# Minibinder replacements against a Sphingopyxis MPN domain protein

A phenylalanine on a helix was the most distinctive residue of the binding site on the target, an MPN domain-containing protein from Sphingopyxis. It shared the site with leucines, valines and alanines, along with several charged side chains.

Target sequence: MAGLREQSARSPVHAGDSRLHDYLLIQLNDAPTERLHAIFVDSVSDYIADEQIADGTITHVSASLRALLAHAFEAEAHGVILAHNHPSGSSEPSAADEAFTAKIGGLLAAVDIRLHDHLIVGGGRVVSMRARGLL

Starting minibinder, 65 residues: SKNRLSLKFPQLVKLMIYYAWMEKNKGSPEVDEEVMEVAKDVIEEVLKEYSDEDKEYLKKLAEAN

Computed backbone of the complex, before any changes:
């Protein structure tokens, strides 16, 4: 957390940034439960904050949506990069991941917050849903 | 505080417009009721900080769009 903030204080954060991927691997790759993490950026993609949105409760979709929206508004975010892990070690997006991503993307778009990407962490890898054509 | 939602005025109005549209079109396959309930809950939490006059103004503004 501290390292990402310091590095990104004055520069854009991109979903393909290797430093972001390294940070997410540290936070998520070995987590024993599914954790949903959000990176909030401003209108020029400069880093604002990042937060754990959910841990072990991703099946509680409504709670995750409320938490994400609340944090996004508190940060005054213009954009969000989402990330979560699969404890199995898979980095493949699931159908549930696609459905959740579509739902959150629609809600964020309605309030002029861009969902830049959703990154799946597993097995030492980070996979972009946007690069897979799933956004 | 961590228990409070912070929402800038334009984003609050946009969320209220979206909620009003969903409520009007409830039952349509285009309306996700889970998303509608989330929007309702966030609006209610944020509006707790507003006066009754401001709430009424915001509701009228959202309904006009």
């Amino acid at each position: 957390m501290a390292g990402l903030r310091e590095q990104s204080a004055r520069s854009p954060v991109h979903a393909g940034d290797s430093r972001l991927h390294d940070y997410l691997l540290i936070q998520l790759n070995d987590a024993p439960t599914e954790r949903l993490h959000a990176i909030f950026v401003d209108s020029v993609s400069d880093y604002i904050a990042d937060e754990q949105i959910a841990d072990g409760t991703i099946t509680h979709v409504s709670a995750s949506l409320r938490a994400l929206l609340a944090h996004a508004f508190e940060a005054e975010a213009h954009g969000v990069i989402l990330a979560h892990n699969h404890p199995s070690g898979s980095s493949e997006p699931s159908a549930a991941d696609e459905a959740f991503t579509a739902k959150i993307g629609g809600l964020l778009a309605a309030v002029d917050i861009r969902l830049h990407d959703h990154l799946i962490v597993g097995g030492g890898r980070v996979v972009s849903m946007r690069a897979r054509g799933l956004l | 505080s961590k228990n409070r939602l912070s929402l800038k005025f334009p984003q609050l109005v946009k969320l209220m417009i979206y909620y009003a549209w969903m409520e009007k079109n409830k039952g349509s396959p285009e309306v996700d009721e889970e998303v509608m309930e989330v929007a309702k809950d966030v609006i209610e939490e944020v509006l707790k900080e507003y006066s009754d006059e401001d709430k009424e103004y915001l509701k009228k503004l959202a309904e006009a769009n």

Every structure and binding outcome described here was predicted by computer, and none was measured. Each variant was made from the baseline, meaning the best design up to that point, and compared with it. Replacements always refer to binder positions.

## K14L/V46L

K14L/V46L outperformed the starting design in silico and became the baseline. In binder helix 1, Lys14 had lain against target Val111 and Asp112, forming a salt bridge with the latter. Leucine kept both neighbours without the charge pair. In helix 2, Val46 had made no lasting contact, whereas the longer Leu46 reached target Phe73. Added hydrophobic packing may have outweighed the lost salt bridge, though neither replacement was tested alone.

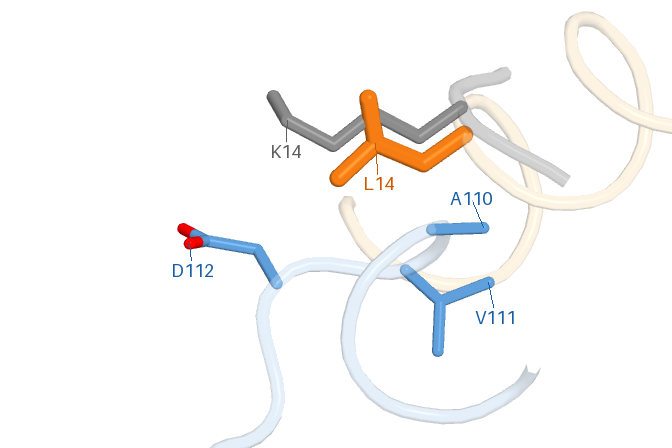
K14L beside target Ala110, Val111 and Asp112, with the old side chain in gray, the new one in orange and target residues in blue. Each close-up shows one of several predicted models, with close polar atoms joined by dashes; the discussion ignores those that don't recur across predictions.

## Y18L/D32Y

Y18L/D32Y was expected to be a much weaker binder than the baseline and was dropped. Tyr18 in binder helix 1 had covered target Leu107 and Ala110, while the binder's loop residue Asp32 had paired with target Lys103. The variant could not be placed reliably on the target. Leucine's shorter reach at position 18 and the missing negative charge at 32 were both plausible causes.

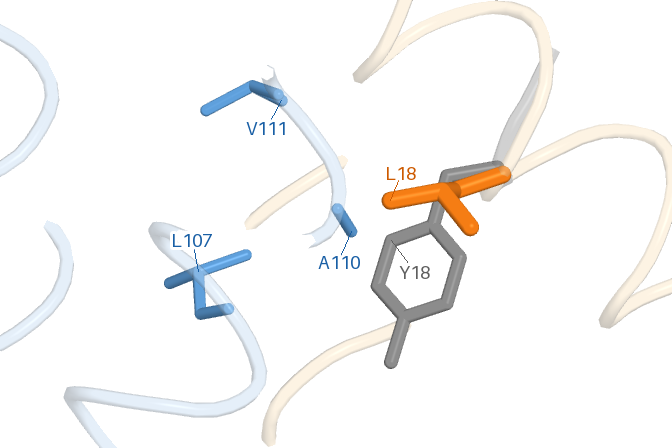
Y18L overlaid on the earlier design's pose, with target Leu107, Ala110 and Val111.

## D32N/V38A

With D32N/V38A, the design underperformed by a wide margin in silico, so the baseline stayed. Asparagine resembles aspartate in size but lacks the charge for a salt bridge to target Lys103. Val38 in binder helix 2 had nestled against target Ser62, Leu65 and Arg66, a space that alanine would probably underfill. No trustworthy binding mode emerged to show which loss mattered more.

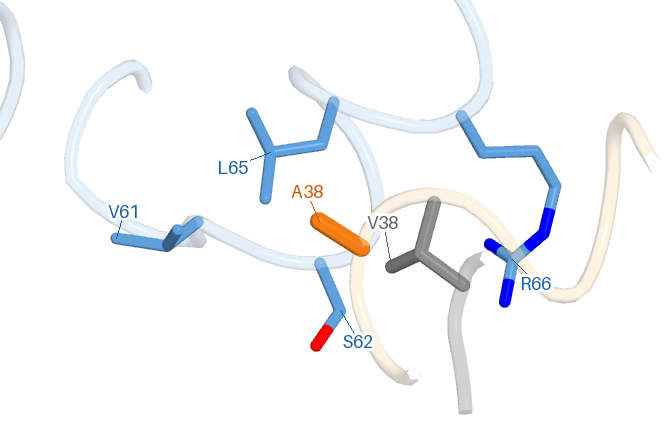
V38A superimposed on the earlier design's pose, near target Val61, Ser62, Leu65 and Arg66.

## Q11F/L12R

A far weaker binder was expected from Q11F/L12R, and it was not kept. In binder helix 1, Gln11 had rested on target Phe73, which Leu12 only grazed. The variant's position on the target was uncertain, so its contacts could not be read. A bulky ring at 11 may have crowded the site, or arginine at 12 may have disturbed the binder's own packing.

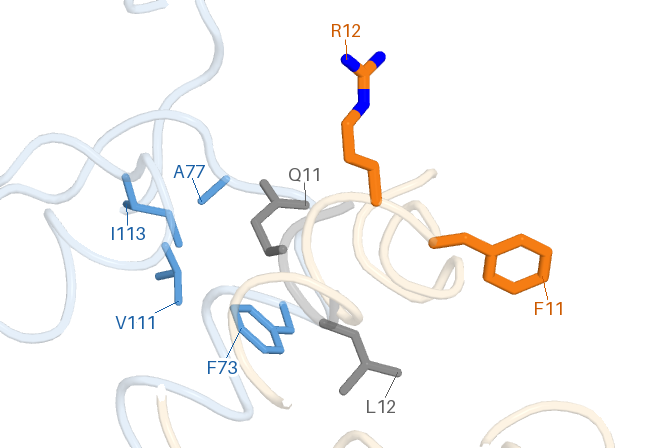
Q11F/L12R overlaid on the earlier design's pose, with target Phe73, Ala77, Val111 and Ile113.

## D32Y/V35L

D32Y/V35L underperformed heavily in silico and was discarded. Binder Asp32 and Val35 had both engaged target Lys103, the first through charge and the second by packing from helix 2. As with the earlier replacements of Asp32, no dependable complex was predicted. That pattern suggested a role for the acid, although each such variant carried another change, here a larger side chain beside the same lysine.

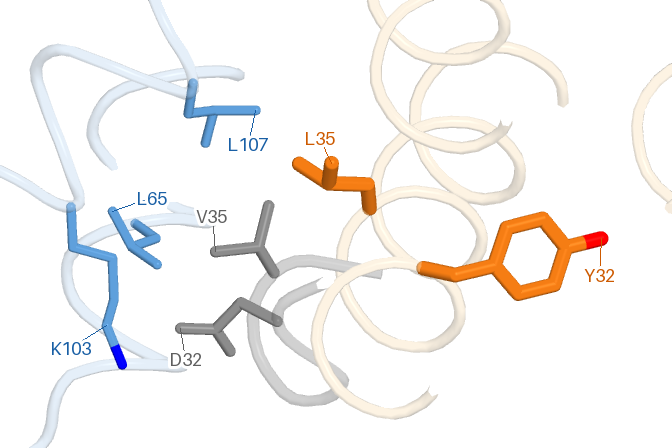
D32Y/V35L placed on the earlier design's pose, beside target Leu65, Lys103 and Leu107.

## L5G/A62V

L5G/A62V was expected to be a stronger binder, and both replacements entered the baseline. Loop residue Leu5 had touched target Ala70 in the starting design but by now had no persistent contact, and neither did Gly5. Position 62 in binder helix 3 also stayed off the interface. Elsewhere, the backbone of binder Leu7 gained a hydrogen bond to target Glu76. Glycine may have let the nearby chain adjust, but direct contacts did not explain the gain.

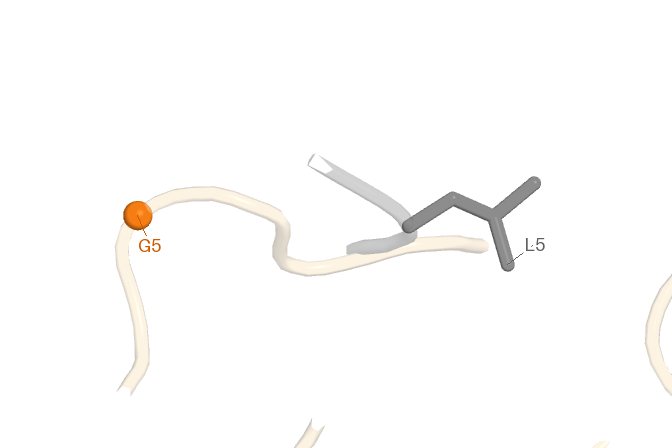
L5G with the old binder overlaid on the new pose and no target residue near enough to draw.

## L14M/V38R

In silico, L14M/V38R greatly underperformed the baseline, which was retained. Binder Leu14 had packed against target Val111, and binder Val38 against target Ser62, Leu65 and Arg66. The variant had no reliable placement. Arginine at 38 would bring a long, positive side chain close to target Arg66, so crowding and repulsion were plausible, though the more flexible Met14 could also have contributed.

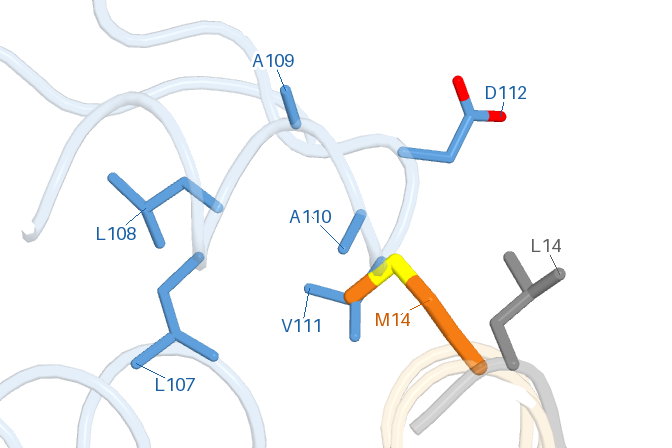
L14M overlaid on the earlier design's pose, with target residues Leu107 through Asp112.

## D41E/E53D

D41E/E53D performed about level with the baseline in silico and was not adopted. Asp41 in binder helix 2 had both packed against target Arg66 and formed a salt bridge with it. The longer Glu41 kept only the packing, while binder Asp32 gained packing against target Lys103. Position 53 in helix 3 had no regular target contact either way. The small shifts may have offset each other.

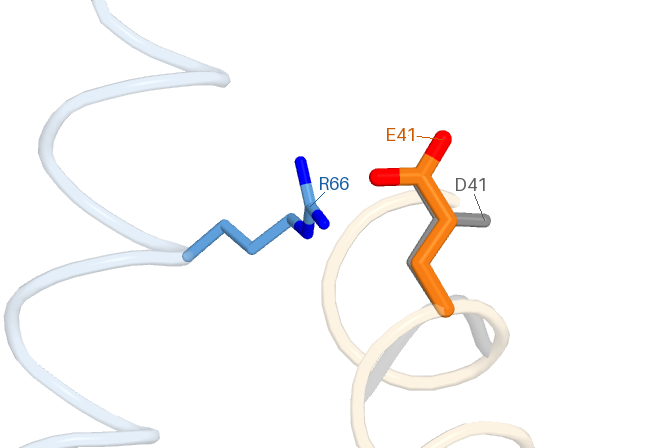
D41E next to target Arg66.

## Q11I/L14D

The Q11I/L14D variant was expected to be a weaker binder and was set aside. Binder Gln11 had contacted target Phe73 and Ile113 and hydrogen bonded to the backbone of target Ala77. Isoleucine lay against target Phe73 and Val111 but could not supply that bond. Binder Asp14 still touched Val111, placing a charge against a nonpolar side chain. Either change could have been costly.

Elsewhere, binder Lys8 and Val42 gained contact with target Glu74 and Phe73, respectively. Binder Leu7 lost its bond to target Glu76, and binder Leu15 left target Leu69.

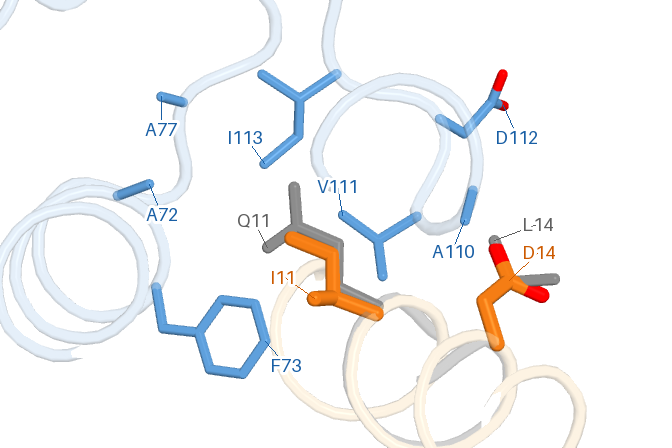
Q11I/L14D among target Ala72, Phe73, Ala77, Ala110, Val111, Asp112 and Ile113.

## L12G/L46E

L12G/L46E underperformed in silico, leaving the baseline unchanged. Binder Glu46 lost the contact that leucine had made with target Phe73, while position 12 remained marginal to that ring. Binder Val42 now reached Phe73, but binder Leu7 lost its packing and hydrogen bond with target Glu76. The decline could have reflected poorer hydrophobic cover from position 46, or glycine's tendency to destabilize a helix.

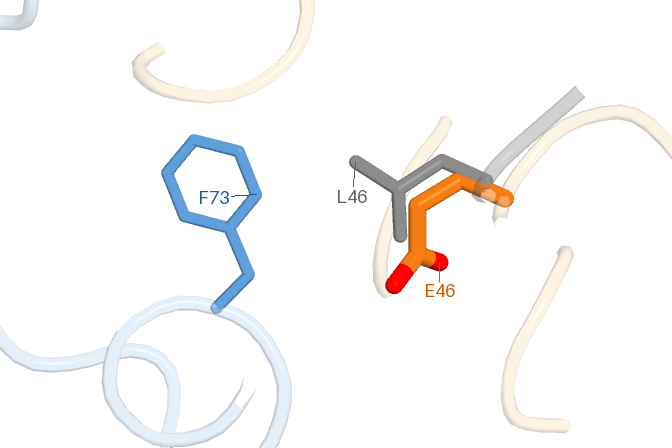
L46E beside target Phe73.

## E34Y/V42I

E34Y/V42I was expected to be a far weaker binder and was not carried forward. Glu34 in binder helix 2 had packed against target Val61 and Ser62, hydrogen bonded to the serine's backbone and side chain, and formed a salt bridge with target Lys103. Tyrosine merely brushed Val61 and Ser62. Binder Ile42 kept valine's contacts with target Arg66 and Leu69 and added Phe73, while binder Leu7 lost its bond to target Glu76. Loss of the glutamate's polar network seemed the likeliest cause, although it was not isolated.

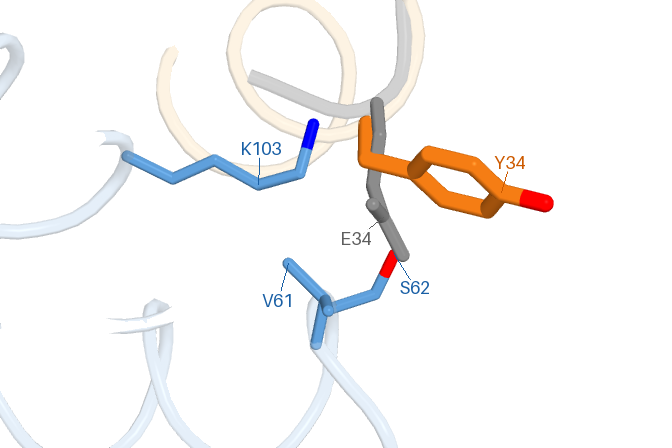
E34Y with target Val61, Ser62 and Lys103.

## K8M/L14V

The pair K8M/L14V underperformed sharply in silico and was rejected. Lys8 in binder helix 1 had leaned on target Phe73, which methionine hardly reached. Binder Val14 still met target Val111, as leucine had. These modest contact changes did not account for so large a drop, although valine's shorter reach and lower helix propensity may have played a part.

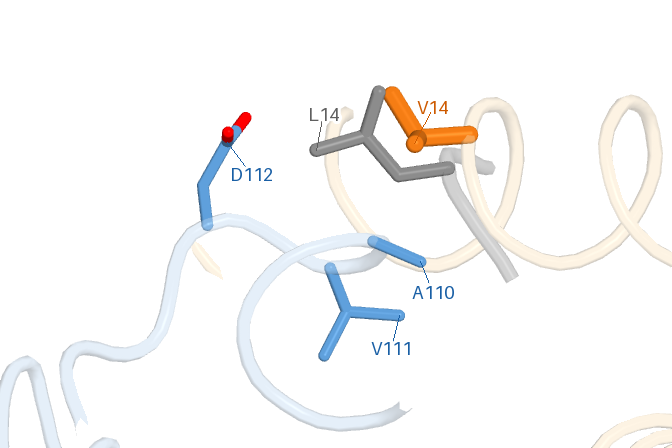
L14V near target Ala110, Val111 and Asp112.

## V38Q/L46K

A much weaker binder was expected from V38Q/L46K, so the baseline held. Both replacements put polar groups on the nonpolar face of binder helix 2, where Val38 had met target Ser62, Leu65 and Arg66, and Leu46 had met target Phe73. No convincing complex was predicted. Burying an amide or a charge without a partner is costly, which could have applied at either position.

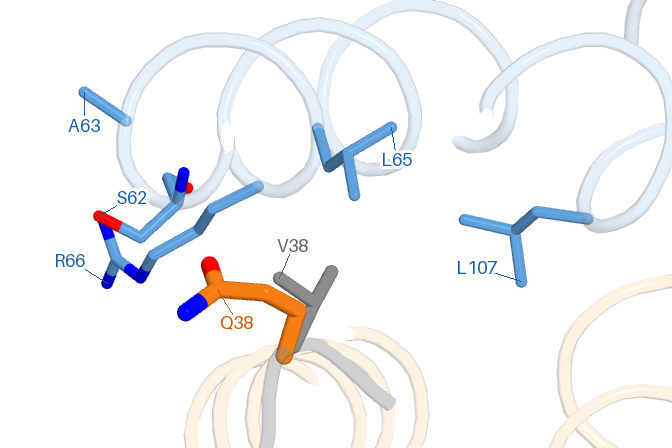
V38Q with target Ser62, Ala63, Leu65, Arg66 and Leu107.

## Q11R/D41E

Q11R/D41E was expected to bind about as well as the baseline, which stayed in place. Binder Arg11 preserved glutamine's contacts with target Phe73 and Ile113 and its bond to the Ala77 backbone. It also packed against target Val111 and bonded to that residue's backbone. Binder Glu41 kept the salt bridge to target Arg66 but not the packing, and binder Leu7 came away from target Glu76. Position 11 thus appeared to tolerate another long hydrogen bond donor, though the extra contacts brought no net gain in this pairing.

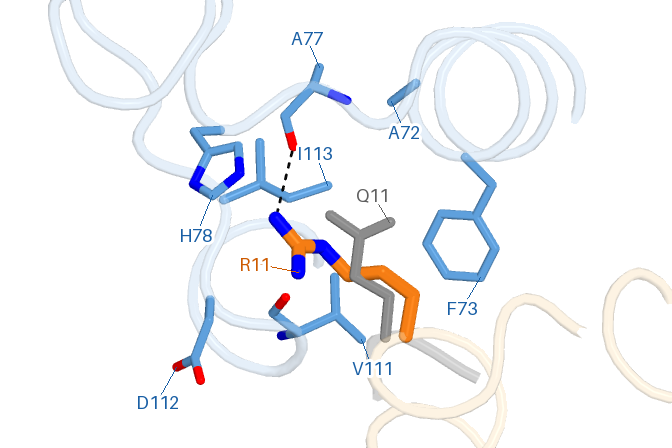
Q11R among target Ala72, Phe73, Ala77, His78, Val111, Asp112 and Ile113.

## L12M/Y18M

L12M/Y18M underperformed severely in silico and was dropped. Binder Leu12 had only skimmed target Phe73, whereas binder Tyr18 had lain across target Leu107 and Ala110. As with the earlier variant containing Y18L, the binding mode became uncertain. Both results fitted a preference for a broad aromatic ring at 18, although neither tested that position alone.

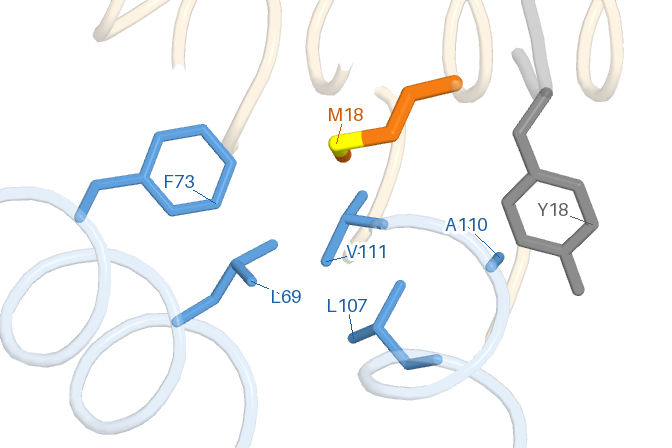
Y18M overlaid on the earlier design's pose, with target Leu69, Phe73, Leu107, Ala110 and Val111.

## V38Q/L46V

V38Q/L46V was expected to be a much weaker binder and was not retained. It could not be positioned with confidence. Binder position 46 reverted to the valine that had fallen short of target Phe73, while glutamine again replaced the compact valine facing target Ser62, Leu65 and Arg66. Because the starting design had formed an interface with Val46, suspicion fell mainly on Gln38, although the two backgrounds differed.

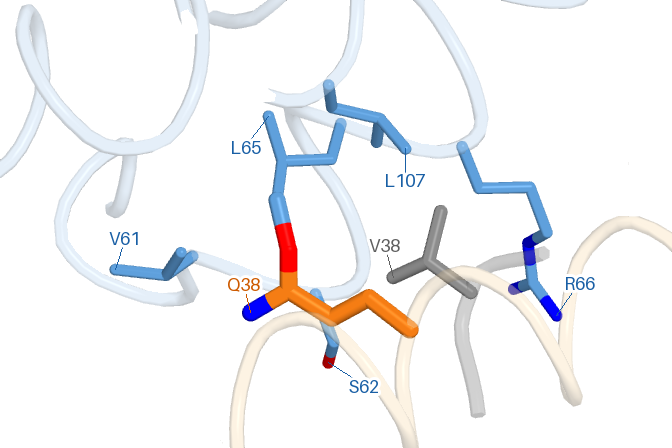
V38Q beside target Val61, Ser62, Leu65, Arg66 and Leu107.

## N3D/P10K

In silico, N3D/P10K outperformed the baseline and took its place. Neither binder position 3, in a loop, nor position 10, in helix 1, had a sustained target contact before or after. The contacts did not explain the gain, though removing proline may have steadied the helix. Binder Leu7 lost its backbone bond to target Glu76, which suggested that this bond was dispensable.

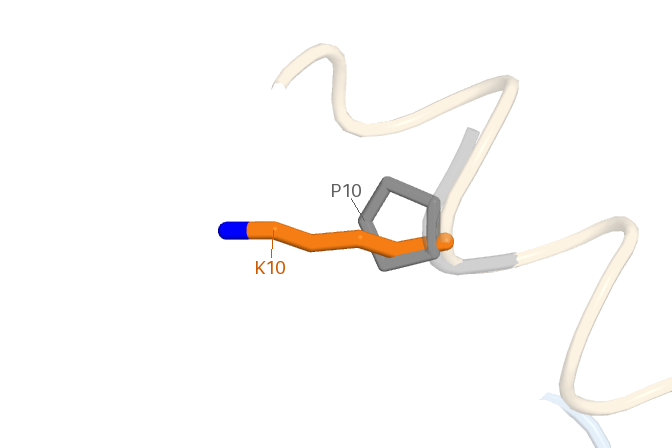
P10K, with no target residue close enough to draw.

## M36K/E53D

M36K/E53D roughly matched the baseline in silico and was not taken up. Binder positions 36 in helix 2 and 53 in helix 3 made no consistent contact with the target in either form. The result was in keeping with positions away from the interface that could tolerate these side chains.

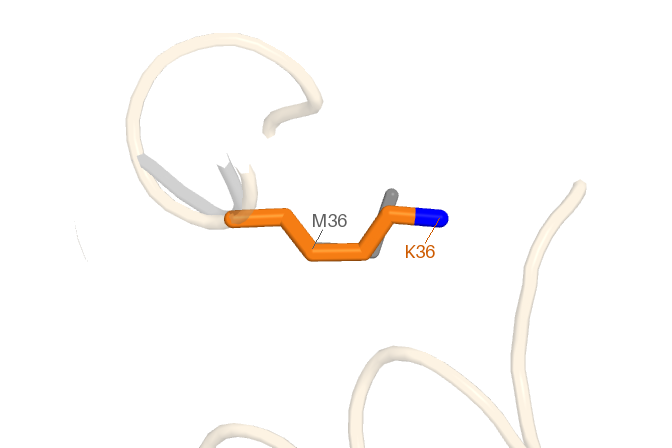
M36K, with no target residue near enough to show.

## The resulting design

The best design overall was the baseline reached with N3D/P10K. It carried N3D/L5G/P10K/K14L/V46L/A62V and was expected to be a far stronger binder than the starting design, with a confidently predicted interface.

Final sequence: SKDRGSLKFKQLVLLMIYYAWMEKNKGSPEVDEEVMEVAKDVIEELLKEYSDEDKEYLKKLVEAN

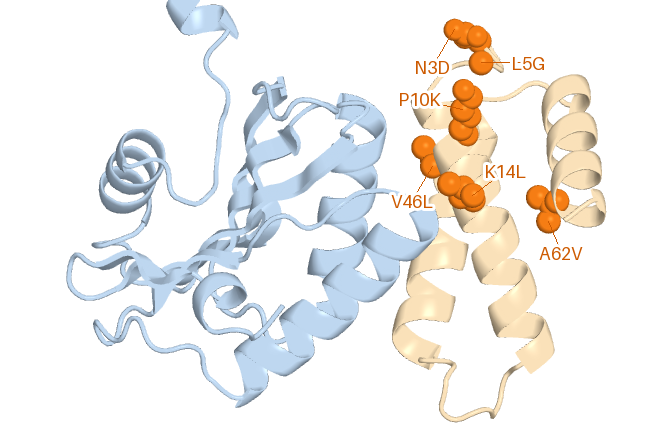
The whole final complex, with the target in pale blue, the binder in pale orange and side chains that differ from the start as orange spheres.

## What the predictions favored

The predictions favored hydrophobic cover over target Phe73 and the nonpolar surface nearby. Binder Leu15 spanned target Leu69, Phe73 and Val111, while binder Leu46 reached Phe73, Leu14 met Val111, and Val42 met Leu69 and Arg66. They also favored an aromatic residue at binder position 18, over target Leu107 and Ala110, and a compact valine at 38, against target Ser62, Leu65 and Arg66.

Around that core, the preferred polar residues had specific partners. Binder Glu34 bonded to target Ser62 and joined binder Asp32 in pairing with target Lys103. Either acid at position 41 suited target Arg66, and glutamine or arginine at 11 reached the backbone of target Ala77. Binder Lys8 lay against target Phe73 and Glu76 and paired with Glu74. Binder Glu49 sat close to that same Glu74, a possible repulsion that went untested.

Because replacements came in pairs, these position preferences remained inferences, and some gains arose away from the interface. The predictions argued against removing the acids at 32 and 34, trading Tyr18 for leucine or methionine, putting nonpolar residues at 11, shortening or charging the leucines at 14 and 46, and replacing Val38 with alanine or a long polar side chain.